# Fitting a minibinder to an SprT-like protein

How can one small protein satisfy a surface that is greasy in one place, acidic in another and edged with exposed backbone? That is the problem posed by this site on an SprT-like family protein from Kitasatospora. The structures and outcomes below come from a structural model: they are likely, but no experiment has verified them.

Target: MTGNVVLNPEGPYFLRRKVARLLPDAARTVERHMRETLPPTTVRLAHPSEFGPAVLAAADASASLWRTTLVNTLHRRLARDAQGLTVPTHDGGALVLLHIAAVRDPDQLHTVLIHELVHAVQMGRPSIAANALARTRHALGNEHRNRRWLADHDASVDRDEDEAYRIEHLLCVA

Starting binder: MDGYFKFTPAQQEVRERLLRRLEAYRAEGSPDARREAERLSEEIFEIRRENHRRRRQAFLLEEAFLLGDADR

In silico complex, binder last:
């Protein structure tokens, strides 16, 4: 829990305690393996309805009520299947959202943490966080990005996901 | 979207079967067993990667539909 990673104090005490026990070693393991440091990272337990608002708050983004509602609906639907999500924060850090049900499953929690902490490290790389924030602002109608930029961004995200799944596999399956 | 998606029960069963086989080959340790373990390890990785790719594409399609994306 020292260094650049903190656990947000929100959420049920016993679940936060589980995460707090795993988080320091998971963060050290990811940084050691990748040979990169985590940016300032907040880990937060979240219910499905909190994912959308948290993503918007992290980006310091505003939108019409209608677009905000749609983005929140999309993230609520995402959260039905998602165990975690990592997004950049507007202030140069990362926010890791852990689905509260995933925290209850101790066999999966470590794996989800490793995976999401890889993404947090990636958010510290040149342009990765800025592009992710631009993509969010584009979805909200606050910033225009053309089709080529969106395709290039999607390819970049695919490469980052491949890296995260590969590292998770090496650290958790091997 | 940098999420972690849970498996369906059927996918989880396939994954667990492959992990058991992987463990068995690693315990054997012969050169042939190591090659099979590596192949199985890659197959396990690909299952997770493909599940994510499908879920991400579904999310992006729904986003474009609901938000009436003017950039299409």
């Amino acid at each position: 829990m020292t260094g650049n990673v903190v656990l947000n104090p929100e959420g049920p005490y016993f679940l936060r305690r589980k995460v707090a026990r795993l988080l320091p070693d998971a963060a050290r393991t990811v940084e050691r393996h990748m040979r990169e440091t985590l940016p300032p990272t907040t880990v937060r337990l979240a219910h499905p309805s909190e994912f959308g608002p948290a993503v918007l708050a992290a980006a310091d983004a505003s939108a019409s009520l209608w677009r905000t509602t749609l983005v929140n609906t999309l993230h609520r639907r995402l959260a039905r299947d998602a165990q975690g999500l990592t997004v950049p924060t507007h202030d140069g850090g990362a926010l890791v959202l852990l689905h509260i049900a995933a925290v209850r499953d101790p066999d999966q929690l470590h794996t989800v943490l490793i995976h999401e902490l890889v993404h947090a490290v990636q958010m510290g790389r040149p342009s990765i966080a800025a592009n992710a924030l631009a993509r969010t602002r584009h979805a909200l109608g606050n910033e225009h990005r053309n089709r080529r930029w969106l395709a290039d961004h999607d390819a970049s995200v695919d490469r980052d996901e491949d890296e995260a799944y590969r590292i998770e596999h090496l650290l958790c399956v091997a | 979207m940098d999420g972690y998606f849970k498996f369906t029960p059927a996918q989880q069963e396939v994954r667990e079967r492959l992990l058991r086989r992987l463990e068995a080959y690693r315990a054997e340790g012969s050169p042939d067993a190591r090659r099979e373990a590596e192949r199985l390890s890659e197959e396990i990785f690909e299952i997770r990667r493909e599940n994510h790719r499908r879920r991400r594409q579904a999310f992006l399609l729904e986003e474009a539909f609901l938000l009436g994306d003017a950039d299409r």

The 72-residue binder lays a short strand beside target Q83 and G84, and a long helix across the neighboring surface. Every mutation is in the binder, and each mutant is made from and compared with the running best, initially the starting design.

## The tail and the strand edge

Problem. The tail changes D to A at position 71, where the aspartate only brushes target R147. Which way does predicted affinity move?

Solution. Essentially nowhere, so the starting design stays. Alanine makes no steady contact, and the aspartate probably contributed little.

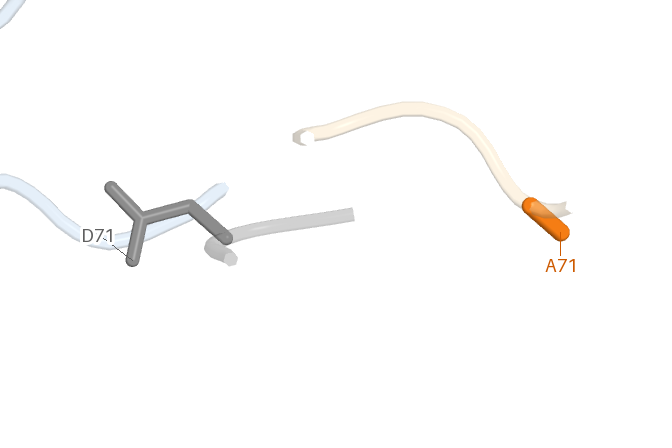
D to A at position 71, with no target residue near enough to draw; close-ups show old side chains gray, new ones orange and target residues blue. These views use one predicted model apiece and draw its polar contacts as dashes; the text goes by what most predictions agree on, which may be fewer bonds.

Problem. Take K to T at position 6 and R to Q at position 55. The lysine bonds backbone to backbone with target D81 and touches Q83; the arginine salt-bridges D81. Does the modelled hold change?

Solution. Not really, and neither is kept. Threonine preserves the backbone bond while glutamine gives up the bridge, which may be dispensable.

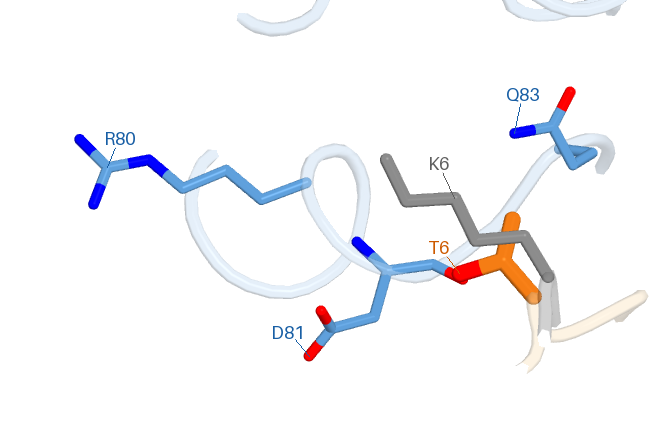
K to T at position 6, beside target R80, D81 and Q83.

Problem. Combine G to V at position 3, F to Y at position 45 and F to Y at position 59. The strand glycine hardly meets the target; on the helix, F45 lies against target Y165, R166 and H169, and F59 against L74 and L78. Would this make a better binder?

Solution. Probably, yes, and all three enter the running best. Valine reaches target L78 and A82, while the tyrosines keep their predecessors' partners. Added nonpolar contact could explain the gain, but no mutation is isolated.

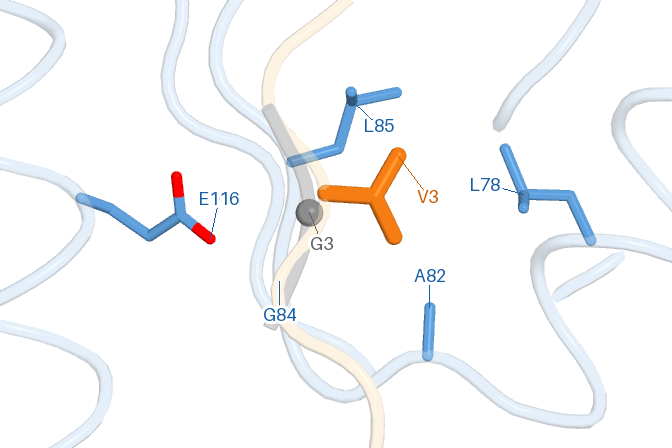
G to V at position 3, among target L78, A82, G84, L85 and E116.

Problem. Try K to D at position 6, where lysine touches target D81 and Q83 and now also bonds to the R80 backbone. In which direction does computed affinity go?

Solution. Downward, so lysine stays. Aspartate keeps the D81 backbone bond and hydrogen-bonds to Q83, but loses R80. Placing one acid beside another is plausibly the cost.

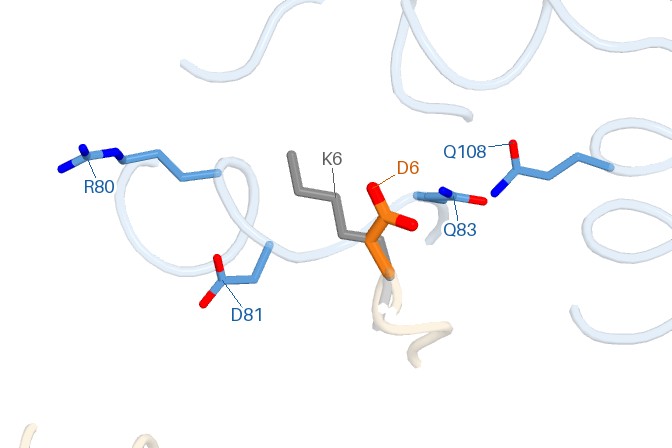
K to D at position 6, near target R80, D81, Q83 and Q108.

## The helix and the leucine patch

Problem. Swap L to K at position 67, a helix leucine nestled against target L70, V71, L74 and A139. Is the predicted grip any different?

Solution. Yes, it loosens, and the mutant is dropped. Lysine only grazes target R67 and H138. A charged side chain presumably suits this greasy patch poorly.

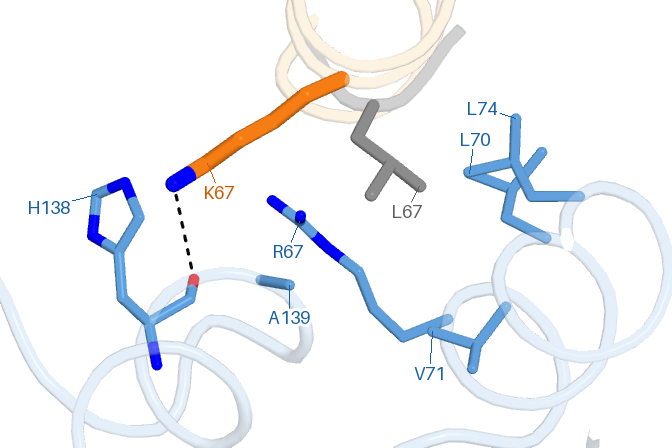
L to K at position 67, with target R67, L70, V71, L74, H138 and A139.

Problem. Make L to I at position 19, R to I at position 53 and E to M at position 63. The leucine skims target V173, the arginine salt-bridges D162, and the glutamate bridges R135 while touching L74. Does the binder improve?

Solution. Probably not; it looks far worse and is discarded. Neither isoleucine makes steady contact, and methionine retains only L74. Both bridges vanish, as does that between binder R49 and target D158. Lost charge pairing is a likely cause, though the blame cannot be divided.

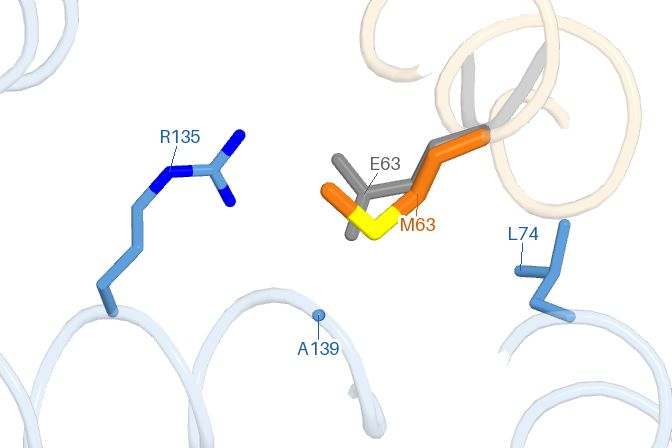
E to M at position 63, beside target L74, R135 and A139.

Problem. Pair F to Q at position 5 with Y to V at position 59. Both rings rest on target L78, with the first also touching D81 and the second L74. Where does predicted affinity head?

Solution. Sharply downward, so both rings stay. Glutamine leaves L78, and valine reaches L78 but not L74. Together they probably uncover too much of the leucine patch.

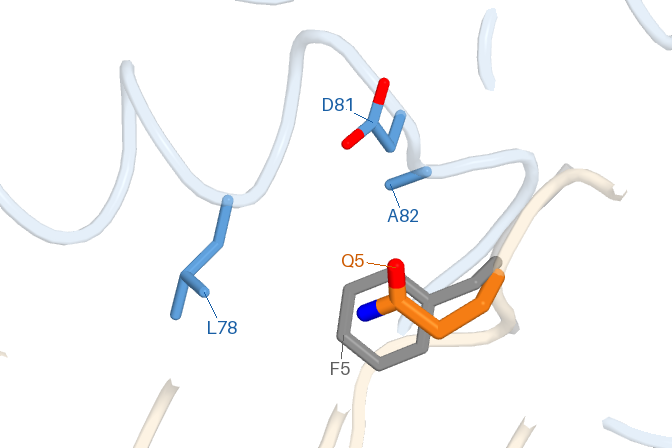
F to Q at position 5, near target L78, D81 and A82.

Problem. Now take F to K at position 5 alone, replacing the ring against target L78 and D81. Does the modelled binder hold on differently?

Solution. Yes, it loses hold, and phenylalanine is retained. Lysine scarcely reaches D81, and the backbone bond between binder D2 and target T86 disappears, as in the previous mutant. The ring may both cover L78 and steady the strand.

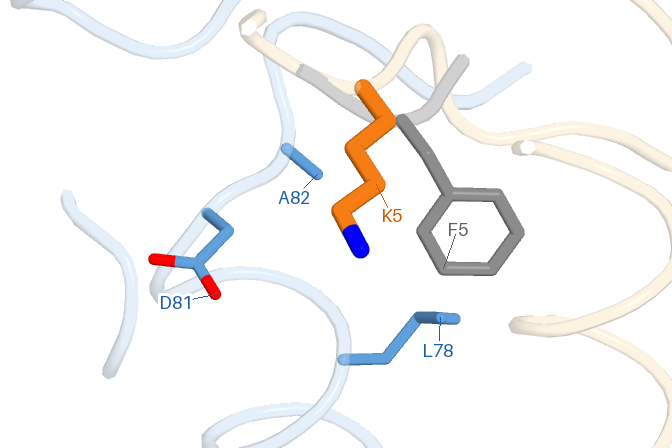
K replacing F at position 5, near target L78, D81 and A82.

Problem. Consider R to Y at position 26, L to W at position 67 and D to E at position 71. The arginine bonds to the backbone of target V173, the leucine occupies the L70, V71, L74 and A139 patch, and the aspartate brushes H144 and R147. Is this an improvement?

Solution. Probably not; it is predicted to be much worse and is set aside. Tyrosine loses the backbone bond, glutamate finds no steady partner, and tryptophan touches R67, L70 and A139 but misses V71 and L74. Its bulk may fit badly, though it is not tested alone.

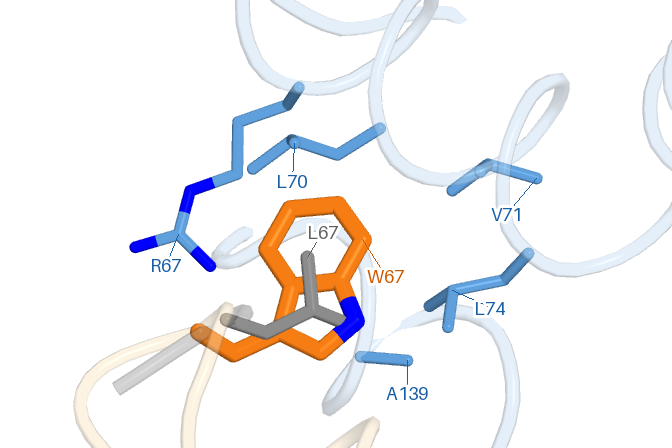
L to W at position 67, against target R67, L70, V71, L74 and A139.

## The strand and its neighbors

Problem. Change D to Y at position 2. The aspartate pairs with the target T86 backbone, touches H119 and sits near E161. Which way does computed affinity shift?

Solution. Upward, giving a new running best. Tyrosine keeps the backbone pairing, spreads over H119, M123 and V157, and hydrogen-bonds to D160. It likely helps both by filling space and by removing repulsion from E161.

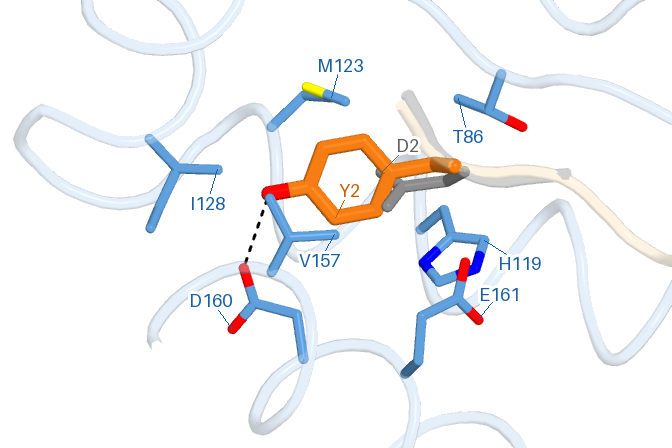
D to Y at position 2, among target T86, H119, M123, I128, V157, D160 and E161.

Problem. Try Y to N at position 4 with Y to F at position 45. Binder Y4 pairs with the backbone of target Q83 and G84, touches V112, H115 and Y165, and bonds to E168; binder Y45 lies against Y165, R166 and H169. Does the predicted hold differ?

Solution. Not appreciably, so the running best stands. Asparagine keeps the pairing and hydrogen-bonds to Q83 and E116, perhaps offsetting the lost ring. Phenylalanine keeps the same partners.

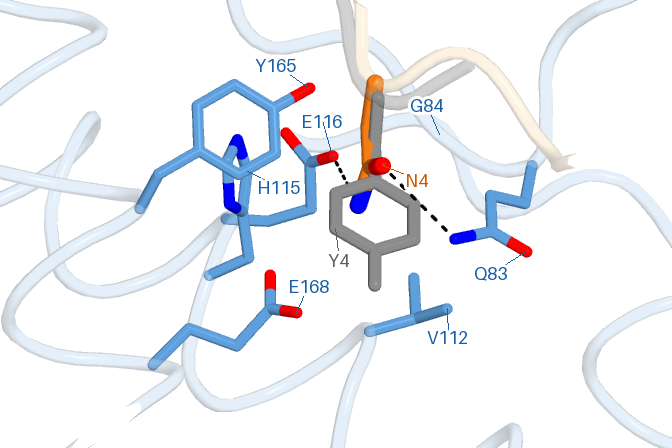
Y to N at position 4, with target Q83, G84, V112, H115, E116, Y165 and E168.

Problem. Would K to R at position 6, where lysine meets target R80, D81 and Q83, make the binder better?

Solution. Probably not; it looks unchanged, and lysine remains. Arginine preserves those contacts and adds a bond to the A82 backbone. This position seems to tolerate basic or neutral residues better than an acid.

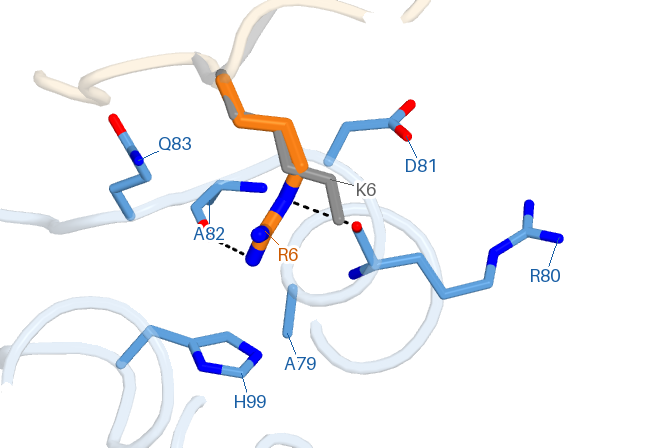
K to R at position 6, near target A79, R80, D81, A82, Q83 and H99.

Problem. Combine Y to T at position 2 with H to F at position 52. The tyrosine spans target H119, M123, V157 and D160; the histidine touches Y165 and hydrogen-bonds to E161. What happens to predicted affinity?

Solution. It falls steeply, and neither is kept. Threonine holds T86 and H119 but cannot reach the rest, while phenylalanine stays in place without the E161 bond. Either loss could contribute.

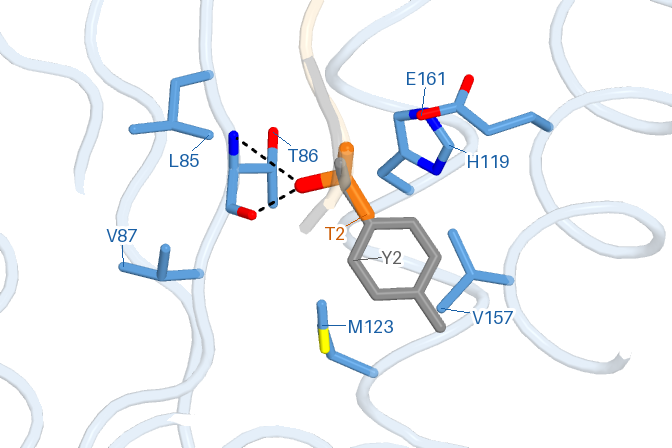
Y to T at position 2, with target L85, T86, V87, H119, M123, V157 and E161.

Problem. Swap Y to I at position 4, where the ring lies by target V112, H115 and Y165 and bonds to E168. Does the computed grip change?

Solution. Not really, so tyrosine stays. Isoleucine loses E168 but keeps the other contacts and the strand pairing. Backbone probably matters more here than side chain.

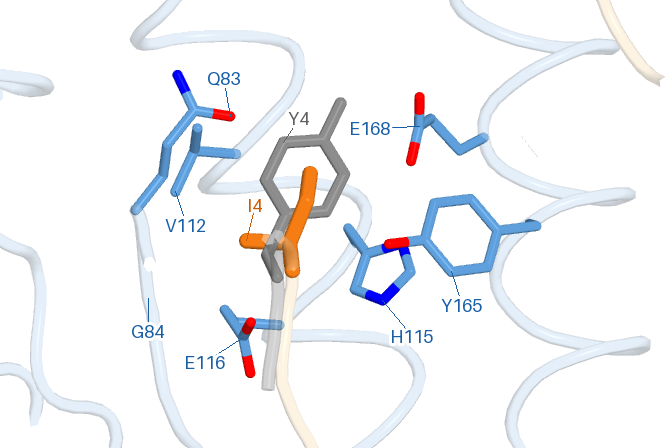
Y to I at position 4, with target Q83, G84, V112, H115, E116, Y165 and E168.

## Helix, strand and tail

Problem. Glutamate on the helix touches target L74 and salt-bridges R77. Would E to D at position 62 improve the binder?

Solution. Probably not; the prediction is about level, and glutamate stays. Aspartate keeps both contacts, so the shorter acid apparently suffices.

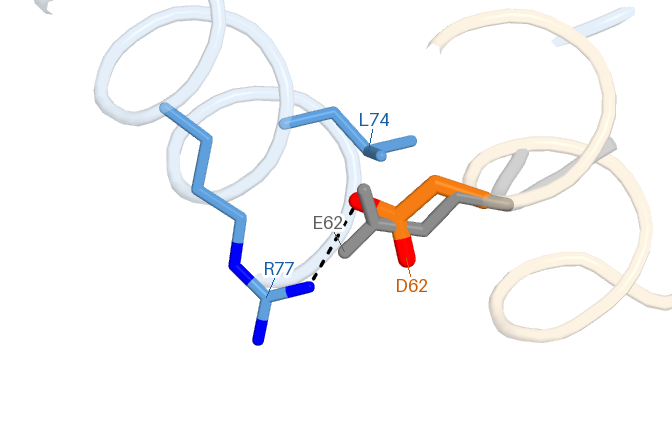
E to D at position 62, beside target L74 and R77.

Problem. Revisit Y to N at position 4, now with R to Y at position 56. The tyrosine sits on the strand paired with target Q83 and G84; the arginine salt-bridges D154 and touches V157. Which way does predicted affinity move?

Solution. Upward, and both join the running best. Asparagine again bonds to Q83 and E116, while the new tyrosine keeps V157 and forfeits the bridge. The earlier level result with asparagine hints at position 56, but that mutation is never isolated, and its contacts do not explain the gain.

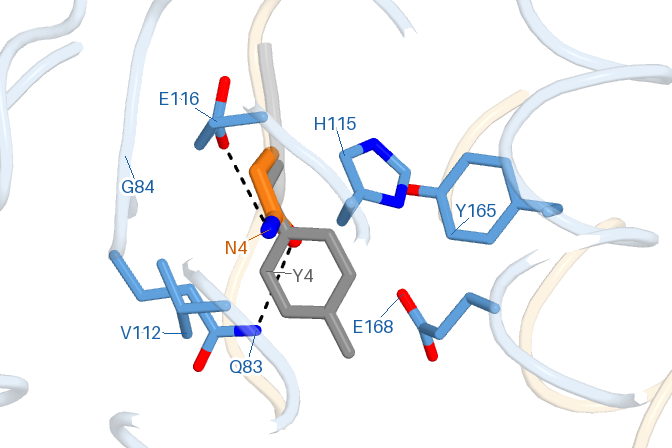
Y to N at position 4, among target Q83, G84, V112, H115, E116, Y165 and E168.

Problem. Take A to G at position 70, a tail residue without steady target contact. Is the modelled hold any different?

Solution. No, it is much as before, and alanine remains. Glycine finds no lasting partner either.

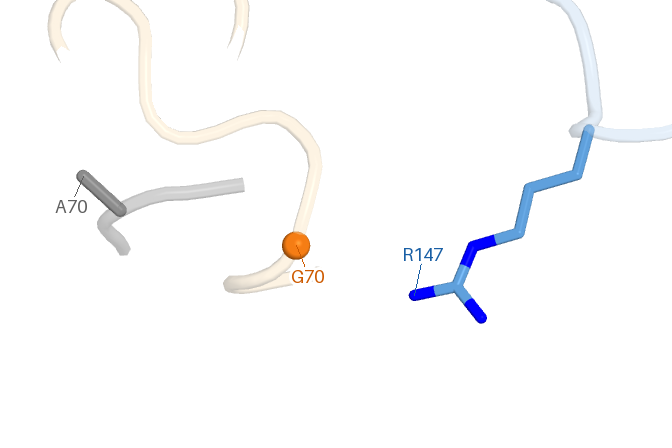
A to G at position 70, with target R147.

## What this target wants

The overall best carries Y2, V3, N4, Y45, Y56 and Y59. It is predicted to be far better than the start, with a confidently modelled interface.

Final binder: MYVNFKFTPAQQEVRERLLRRLEAYRAEGSPDARREAERLSEEIYEIRRENHRRRYQAYLLEEAFLLGDADR

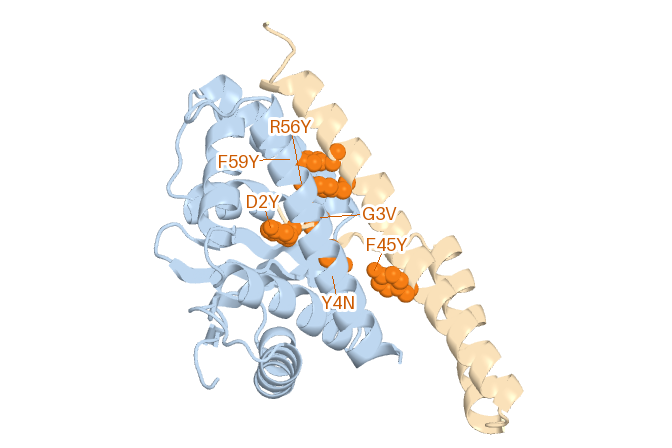
The final complex, with the target pale blue, the binder pale orange and side chains that differ from the start as orange spheres.

The predictions favor a strand paired with target Q83, G84 and T86, carrying tyrosine at position 2 to reach M123, V157 and D160. Position 4 accepts varied side chains. For the target's leucine patch, they favor phenylalanine at position 5 and leucine at position 67, with valine at position 3 and an aromatic at position 59 supported less directly.

Along the helix, the favored design sets rings at positions 45 and 56, offers R49, H52 and R53 to target D158, E161 and D162, and answers target R77 and R135 with acids at positions 62 and 63. Most of these are untested individually, and tail positions 70 and 71 appear to matter little.

The predictions discourage acids at positions 2 and 6, lysine at positions 5 and 67, and removing several polar contacts at once.